# Mutations at a nanobody interface on the UPF0235 protein A2227_04950

## The starting design and its pose

The target is UPF0235 protein A2227_04950 from a Patescibacteria group bacterium; the sequence may be one domain of it. The binder is a nanobody, numbered sequentially along the chain shown.

Target sequence: MLSEFKKQLAEKKELYLRLKIRPGAGANKIKEIMSDDTVKIDIAAAPVKGKANDELAKFLAREFSVPRKNVIILSGAADKTKLVKILTKL

Starting design: QVQLVESGGGLVQAGGSLRLSCAASGITDRNYYIGWYRQAPGKERELVAGIDLLSGLIYYADSVKGRFTISRDNAKNTVYLQMNSLKPEDTAVYYCAATKVSRVNPTYWGQGTQVTVSS

Predicted structure:
Amino acid sequence: MLSEFKKQLAEKKELYLRLKIRPGAGANKIKEIMSDDTVKIDIAAAPVKGKANDELAKFLAREFSVPRKNVIILSGAADKTKLVKILTKL
Amino acid sequence: QVQLVESGGGLVQAGGSLRLSCAASGITDRNYYIGWYRQAPGKERELVAGIDLLSGLIYYADSVKGRFTISRDNAKNTVYLQMNSLKPEDTAVYYCAATKVSRVNPTYWGQGTQVTVSS
């Protein structure tokens, strides 16, 4: 599901993602990619923003094979819609 | 082709205000993040404020929170940066940039506008 995003990250060493988050889910899961390229994600963490953001960052770090510190929430830390930047170490 | 033109820079005394404009053309959908960046001599370019056109989410750097306000006029495809309570350390070239937030993330930069805050 994320193959084009992973290609962007591999080639350009950075990736911007718009995400729509559903906290309080039973598991972390990529649900769908919307027509505007927003990625819908279920997060297995309480809908307390600090917990869901931390779990999201850990999930994305594993998904994109980058260190946790390379997943940066640029906007929407207190919102279910988020803009995230992912970087690789070159 | 996306093009960005900044305006509104100038010389202002400390405590004063300026309003920067970023006129965007070639943006065919709302799937862009518009950022205001600044670069002072000898320093790296830093993001000071940004707006996601699709969601309306706004970002401010800690150094400008409460003093700068980003806004947009959708009818004119223009993003504004209202800069109040200006300080000499705000002196920099200010750039507007647009990043397409899709599966490929091209970024387009304006030419920059100088802001100089005298003490």

All structures here are computed, and every reported effect on binding likewise comes from a calculated judgement of the interface, not from an experiment.

The starting design sits mainly on the target's strands, with CDR3 reaching a helix. In CDR1, binder N31 hydrogen-bonds to target R18 and the backbone of D36, while Y33 packs on L83. In CDR2, D52 forms a salt bridge with R18, L54 lies against R18 and D36, L57 covers S75, G76, D79 and T81, and Y59 packs on L74. In CDR3, T99 packs on Y16, V101 on L17, R18 and L83, and S102 on D37. R103 makes salt bridges with E4 and D37, and N105 hydrogen-bonds to Q8 and Y16.

Mutations are tried in sequence, each on the working design, meaning the best so far. A mutant replaces it only if predicted to bind better.

## T99S

T99S is flagged as probably looser than the working design. T99, in CDR3, packs on target Y16. The mutant has no reliably modelled pose, so the fate of that contact is unclear. Serine is smaller than threonine, and the lost bulk may leave Y16 less well covered.

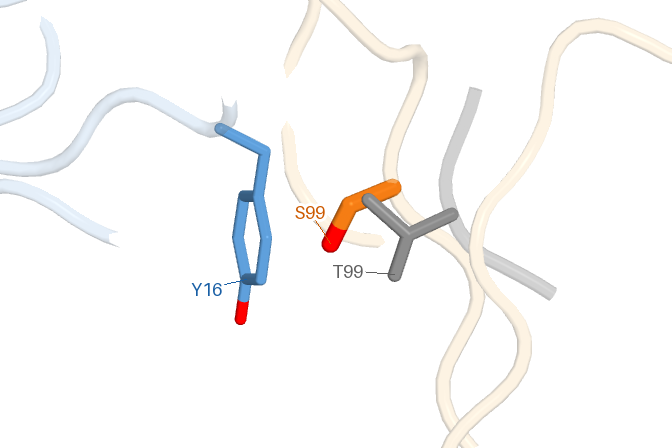
Close-up of T99S in CDR3 with target Y16; the old side chain is gray, the new one orange and the target blue. Each close-up shows one of several predicted models, with close polar atoms joined by dashes; only those that persist from model to model count as bonds in the text.

## L54V

The predicted effect of L54V on this binder is unchanged affinity, so the working design stays as it is. L54, in CDR2, packs on target R18 and D36; V54 keeps only R18. Nearby, L57 gains packing on K82. Valine is a shorter hydrophobic side chain, which probably explains the narrower contact, apparently at little cost.

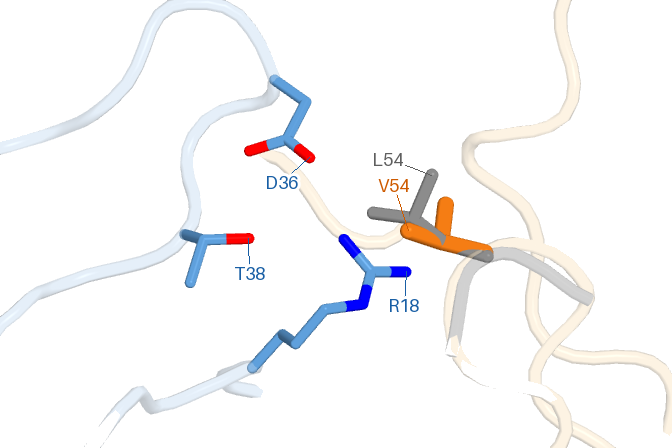
Close-up of L54V in CDR2 with target R18, D36 and T38.

## S102W

In brief, S102W seems to hurt predicted binding. S102 is a small CDR3 residue packed on target D37. With tryptophan there, the model settles on no dependable arrangement, and no replacement contact can be claimed. The likely problem is size: a large aromatic group where a small side chain fits.

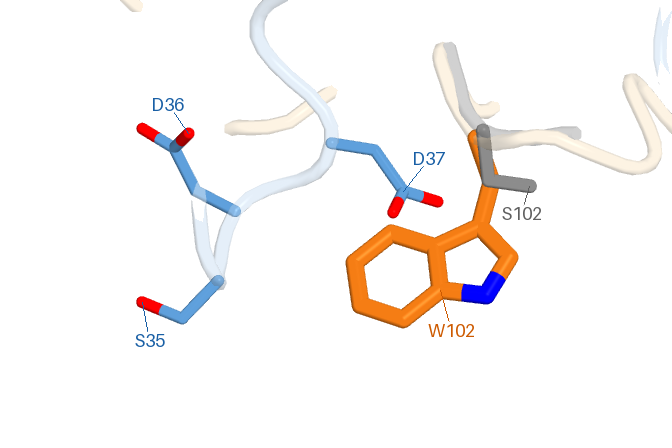
Close-up of S102W in CDR3 with target S35, D36 and D37.

## L57D/V101Y

L57D/V101Y is flagged as probably looser than the working design. The pair alters two loops: L57 in CDR2 packs on target S75, G76, D79 and T81, and V101 in CDR3 packs on L17, R18 and L83. Neither new side chain can be placed with confidence. One mutation adds charge and the other aromatic bulk, but the result doesn't show which is responsible.

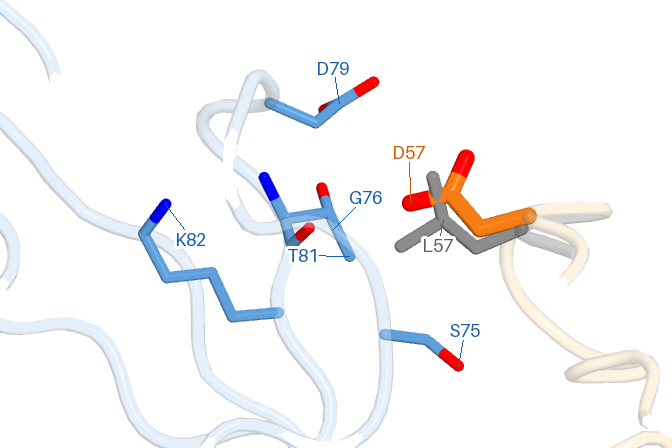
Close-up of L57D, with the variant laid onto the earlier design's pose, and target S75, G76, D79, T81 and K82.

## D52G/L54Y

The predicted effect of D52G/L54Y on this binder is a large loss of affinity. Both positions are in CDR2 and meet target R18: D52 through a salt bridge, L54 by packing that also includes D36. The mutant's pose is too uncertain to read. Glycine cannot supply the acid's negative charge, a plausible contributor, though L54Y may also do harm.

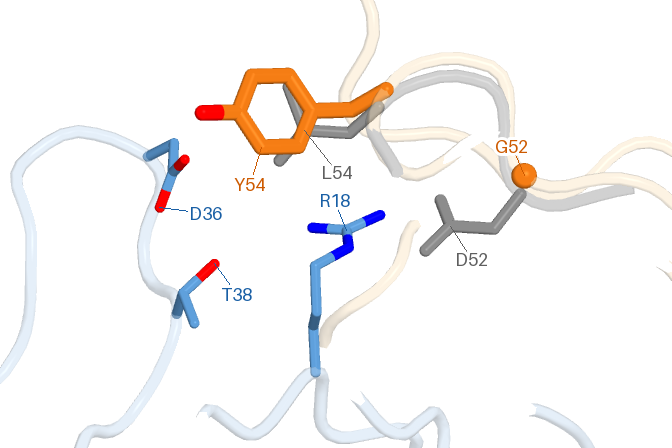
Close-up of L54Y and D52G, with the variant laid onto the earlier design's pose, and target R18, D36 and T38.

## D52A

In brief, D52A seems to hurt predicted binding. This mutant changes only the CDR2 aspartate that forms the salt bridge with target R18. Alanine has no charge with which to keep that bridge, and the modelled interface is no longer trustworthy. The loss is plain, which suggests that the acid matters in its own right.

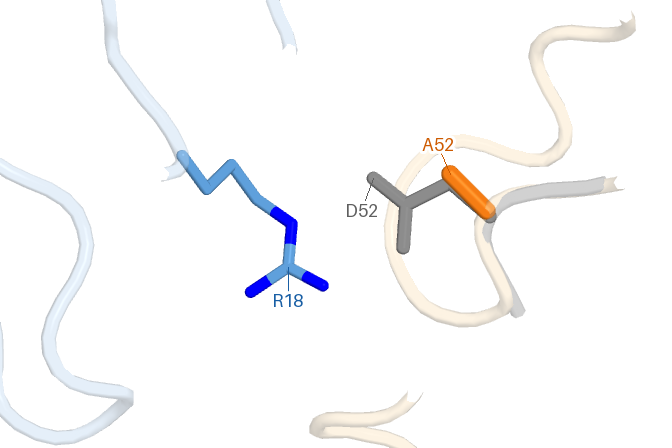
Close-up of D52A, with the variant laid onto the earlier design's pose, and target R18.

## S55I/T99S

S55I/T99S is flagged as probably looser than the working design. S55, in CDR2, has only marginal contact with target T81, while T99 packs on Y16. No firm pose emerges for the mutant. Since T99S alone is already predicted to weaken binding, the result says little about S55I.

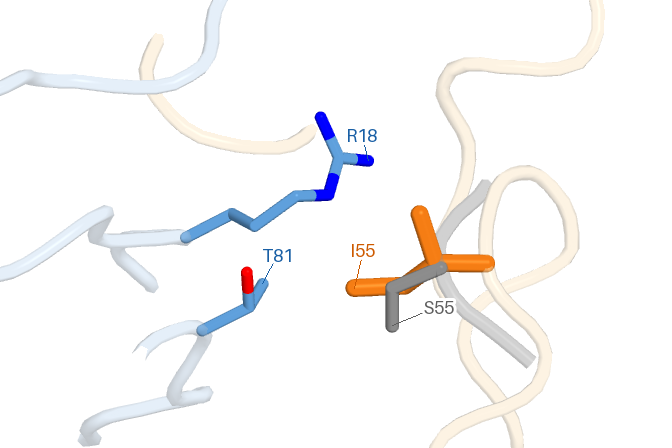
Close-up of S55I in CDR2 with target R18 and T81.

## L57I/R103D

The predicted effect of L57I/R103D on this binder is a large loss of affinity. L57 packs on target S75, G76, D79 and T81; R103, in CDR3, pairs with the acids E4 and D37 and also packs on F5 and I33. The new contacts cannot be assigned. R103D puts a negative charge opposite two others, a likely source of repulsion, but the pair leaves L57I's share unknown.

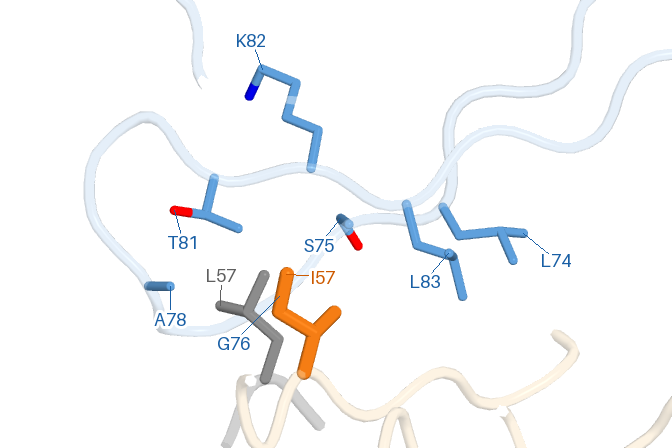
Close-up of L57I in CDR2 with target L74, S75, G76, A78, T81, K82 and L83.

## Y32L

In brief, Y32L seems neutral for predicted binding, and the working design is kept. Y32, in CDR1, lies at the edge of the interface, with little more than a graze against target R18. L32 has no lasting target contact. With so little to lose, exchanging an aromatic residue for an aliphatic one probably matters little.

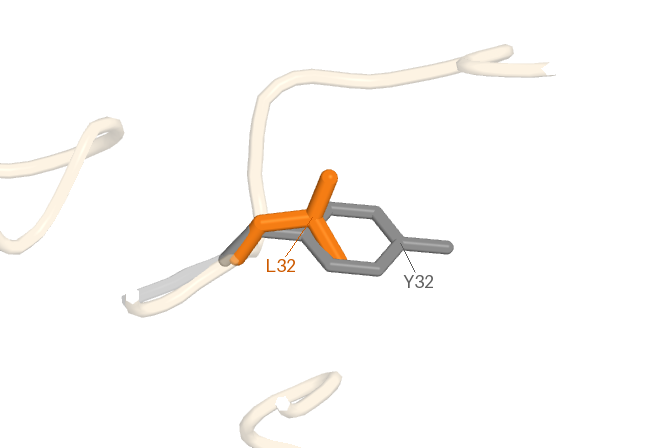
Close-up of Y32L in CDR1, where no target residue is close enough to be drawn.

## S55D

S55D is flagged as probably tighter than the working design, and it becomes the new working design. S55 has only slight contact with target T81; D55 instead hydrogen-bonds to S75. Around it, D52 gains a hydrogen bond to S75 and Y59 reaches I72, while N31 loses its bond to the D36 backbone and L57 its packing on D79. A polar acid beside a serine hydroxyl is a reasonable explanation for the gain.

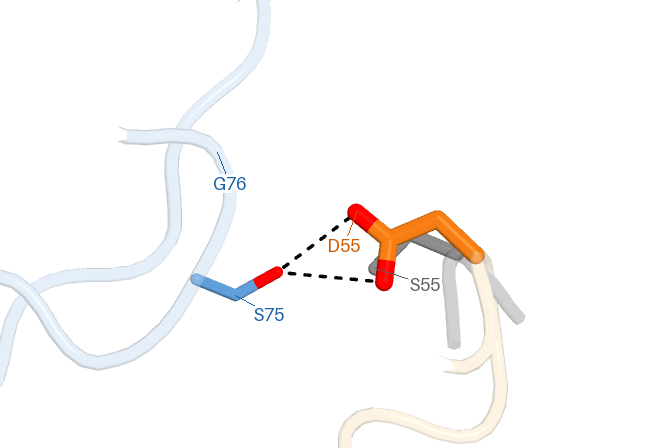
Close-up of S55D, with the old binder laid onto the new pose, and target S75 and G76.

## I58W

The predicted effect of I58W on this binder is lower affinity. I58, in CDR2, makes only light contact with target L74. W58 spreads over L74, S75 and G76, yet just as lightly. Meanwhile D55 loses its hydrogen bond to S75, and V101 its packing on Y16. The larger side chain may disturb these neighbours without earning firm contact of its own.

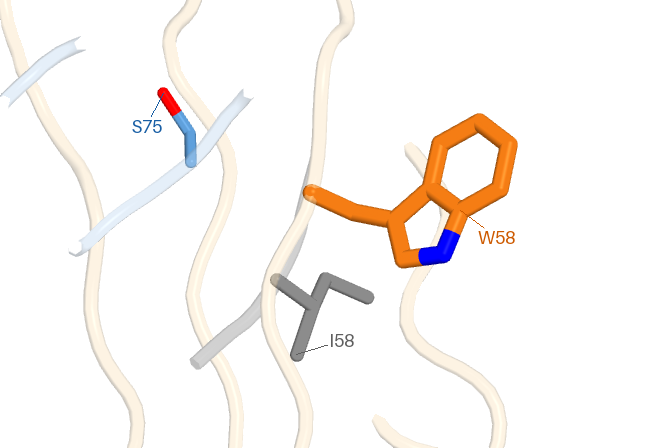
Close-up of I58W in CDR2 with target S75.

## N31W

In brief, N31W seems neutral for predicted binding; the working design does not change. N31, in CDR1, hydrogen-bonds to target R18. W31 gives up that bond and packs on D36 instead. A polar contact is exchanged for an aromatic one, and the two probably offset each other.

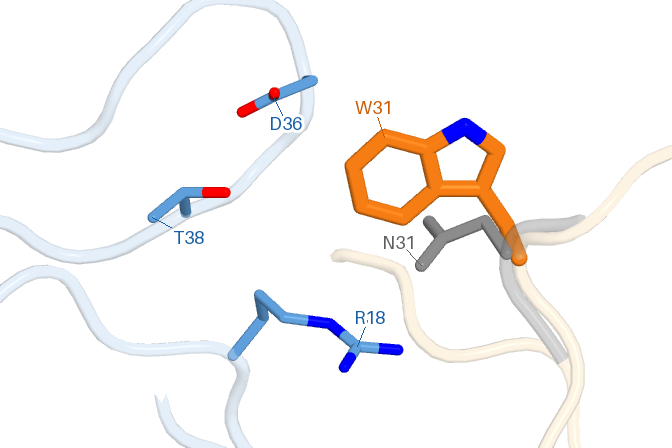
Close-up of N31W in CDR1 with target R18, D36 and T38.

## T99M

T99M is flagged as probably much looser than the working design. T99 still packs on target Y16 in CDR3, but methionine's interface cannot be modelled with confidence. Methionine is longer than threonine and may not fit the space against Y16. Together with T99S, this hints that both smaller and larger side chains are poorly suited here.

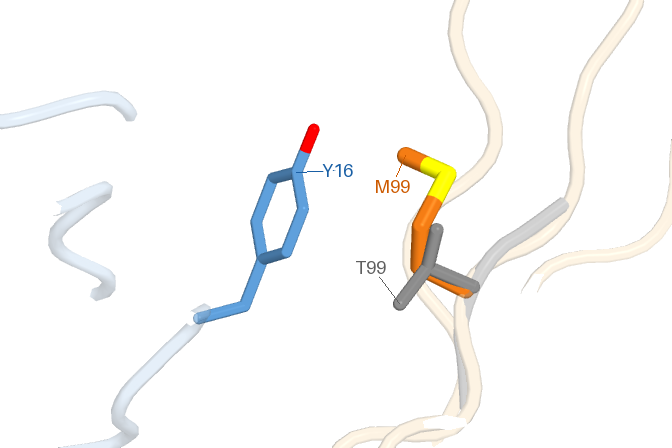
Close-up of T99M in CDR3 with target Y16.

## V101E

The predicted effect of V101E on this binder is a large loss of affinity. In the working design V101 packs on target Y16, R18 and L83. No credible placement is found for E101. Although R18 is positively charged, the site also includes Y16 and L83, and burying a charged side chain against them is probably costly.

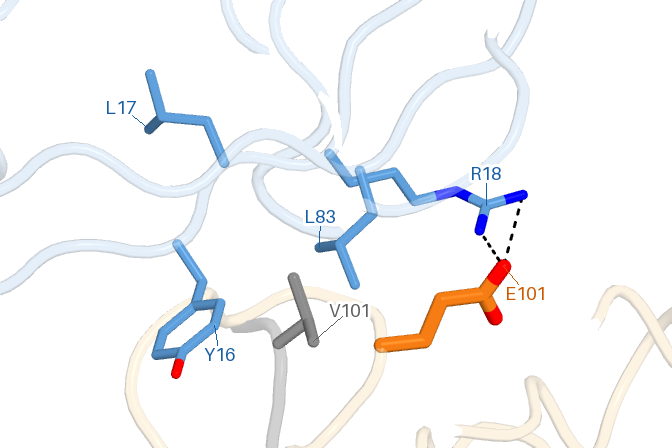
Close-up of V101E in CDR3 with target Y16, L17, R18 and L83.

## L57D

In brief, L57D seems to help predicted binding, and the working design now carries it alongside S55D. By this stage L57 makes only weak contact with target S75 and G76. D57 packs on S75 and hydrogen-bonds to the backbone of G76, a polar match that leucine cannot make. The same mutation appears earlier in the weaker L57D/V101Y pair. That casts suspicion on V101Y, but the background also differs.

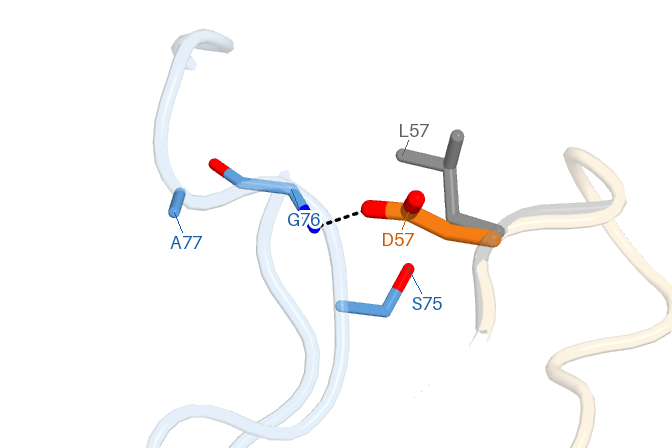
Close-up of L57D in CDR2 with target S75, G76 and A77.

## V101F/S102K

V101F/S102K is flagged as probably much looser than the working design. V101 packs on target Y16, R18 and L83, and its neighbour S102 lies lightly against F5 and D37. The mutant yields no interpretable interface. Both replacements are larger, so crowding is a fair suspicion, but the two effects cannot be separated.

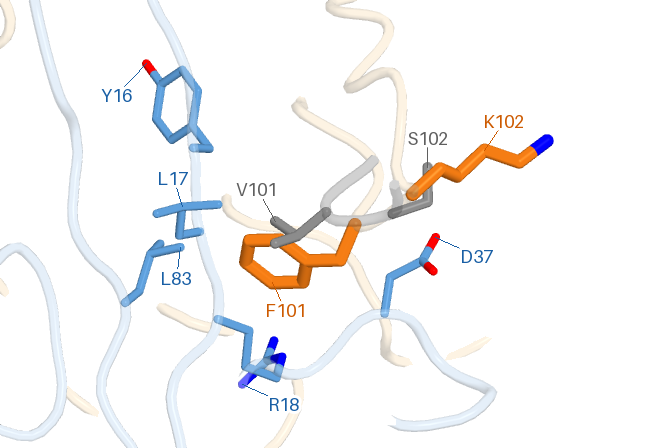
Close-up of V101F and S102K in CDR3 with target Y16, L17, R18, D37 and L83.

## T99A

The predicted effect of T99A on this binder is lower affinity. A99 still packs on target Y16, and D57 gains a hydrogen bond to S75. However, N105, also in CDR3, loses its packing and hydrogen bonds to Q8. Alanine's smaller size may support the loop less well, which would agree with the T99S result.

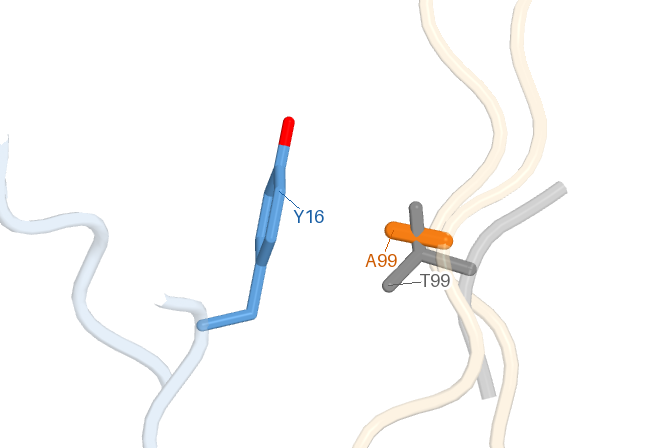
Close-up of T99A in CDR3 with target Y16.

## Y33F/D55S

In brief, Y33F/D55S seems to help predicted binding, and it becomes the working design. F33 keeps the CDR1 packing on target Y16, L74 and L83. D55S restores the original serine, which now hydrogen-bonds to S75 as D55 did, while D57 gains a bond to S75 too. Removing one of several nearby negative charges may ease repulsion in CDR2, but the pair does not show which mutation brings the gain.

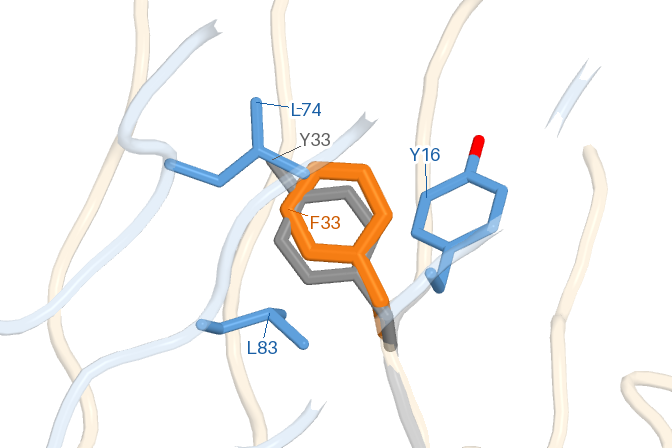
Close-up of Y33F in CDR1 with target Y16, L74 and L83.

## D52N/R103K

D52N/R103K is flagged as probably much looser than the working design. N52 keeps its hydrogen bond to target S75 and its packing on S75 and L83, but loses the salt bridge with R18. K103 packs on E4, F5 and D37 and keeps its backbone bond to D37, yet the salt bridge there disappears. L54 also loses R18, and V101 loses Y16. The missing ion pairs probably matter, though their shares are unknown.

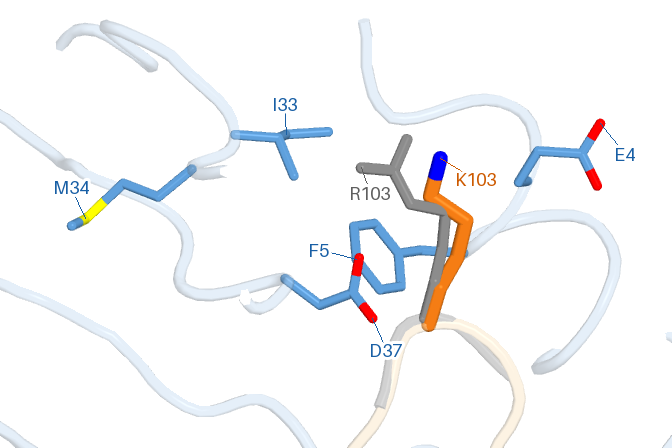
Close-up of R103K in CDR3 with target E4, F5, I33, M34 and D37.

## The final design

The overall best is the Y33F/D55S mutant. Relative to the starting design it carries Y33F and L57D, with serine back at position 55. Its predicted improvement over the start is large, and its modelled interface is confident.

Final design: QVQLVESGGGLVQAGGSLRLSCAASGITDRNYFIGWYRQAPGKERELVAGIDLLSGDIYYADSVKGRFTISRDNAKNTVYLQMNSLKPEDTAVYYCAATKVSRVNPTYWGQGTQVTVSS

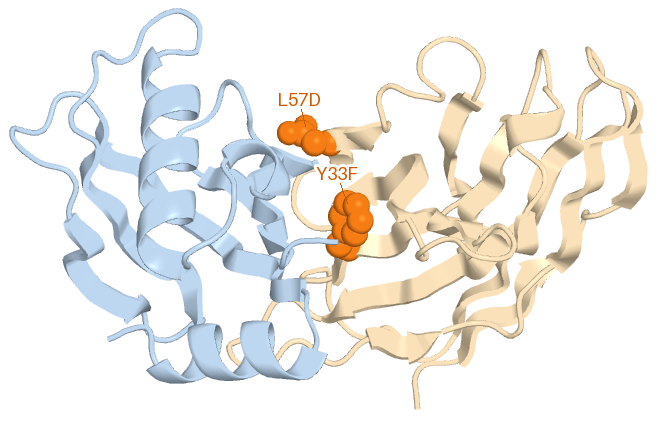
The whole final complex, with the target pale blue, the binder pale orange and the side chains that differ from the start as orange spheres.

## What this target wants from a binder

The predictions favor charge where the target offers a partner. Position 52 wants an aspartate facing R18: D52A alone weakens predicted binding, and both pairs that alter D52 fare much worse. Arginine at 103 suits the acidic patch around D37, though R103D and R103K are tested only alongside other mutations.

Around S75 and G76, small polar or acidic side chains do well. Aspartate at 57 helps once S55D is present and remains in the final design. At 55, both serine and aspartate can bond to S75; which is better alongside D57 remains open, because D55S arrives with Y33F.

The surface formed by Y16, L74 and L83 favors compact packing. Phenylalanine at 33 keeps that contact, and valine at 101 should stay: glutamate is strongly disfavored, and the larger aromatics appear only in losing pairs. Threonine is the best residue tried at 99, ahead of serine, alanine and methionine. N105, never mutated, bridges Q8, K12 and Y16 in the final model and is worth preserving.

Positions 31, 32 and 54 look more tolerant, since N31W, Y32L and L54V are all predicted neutral. Bulk is best avoided at 58 and 102, where tryptophan weakens predicted binding.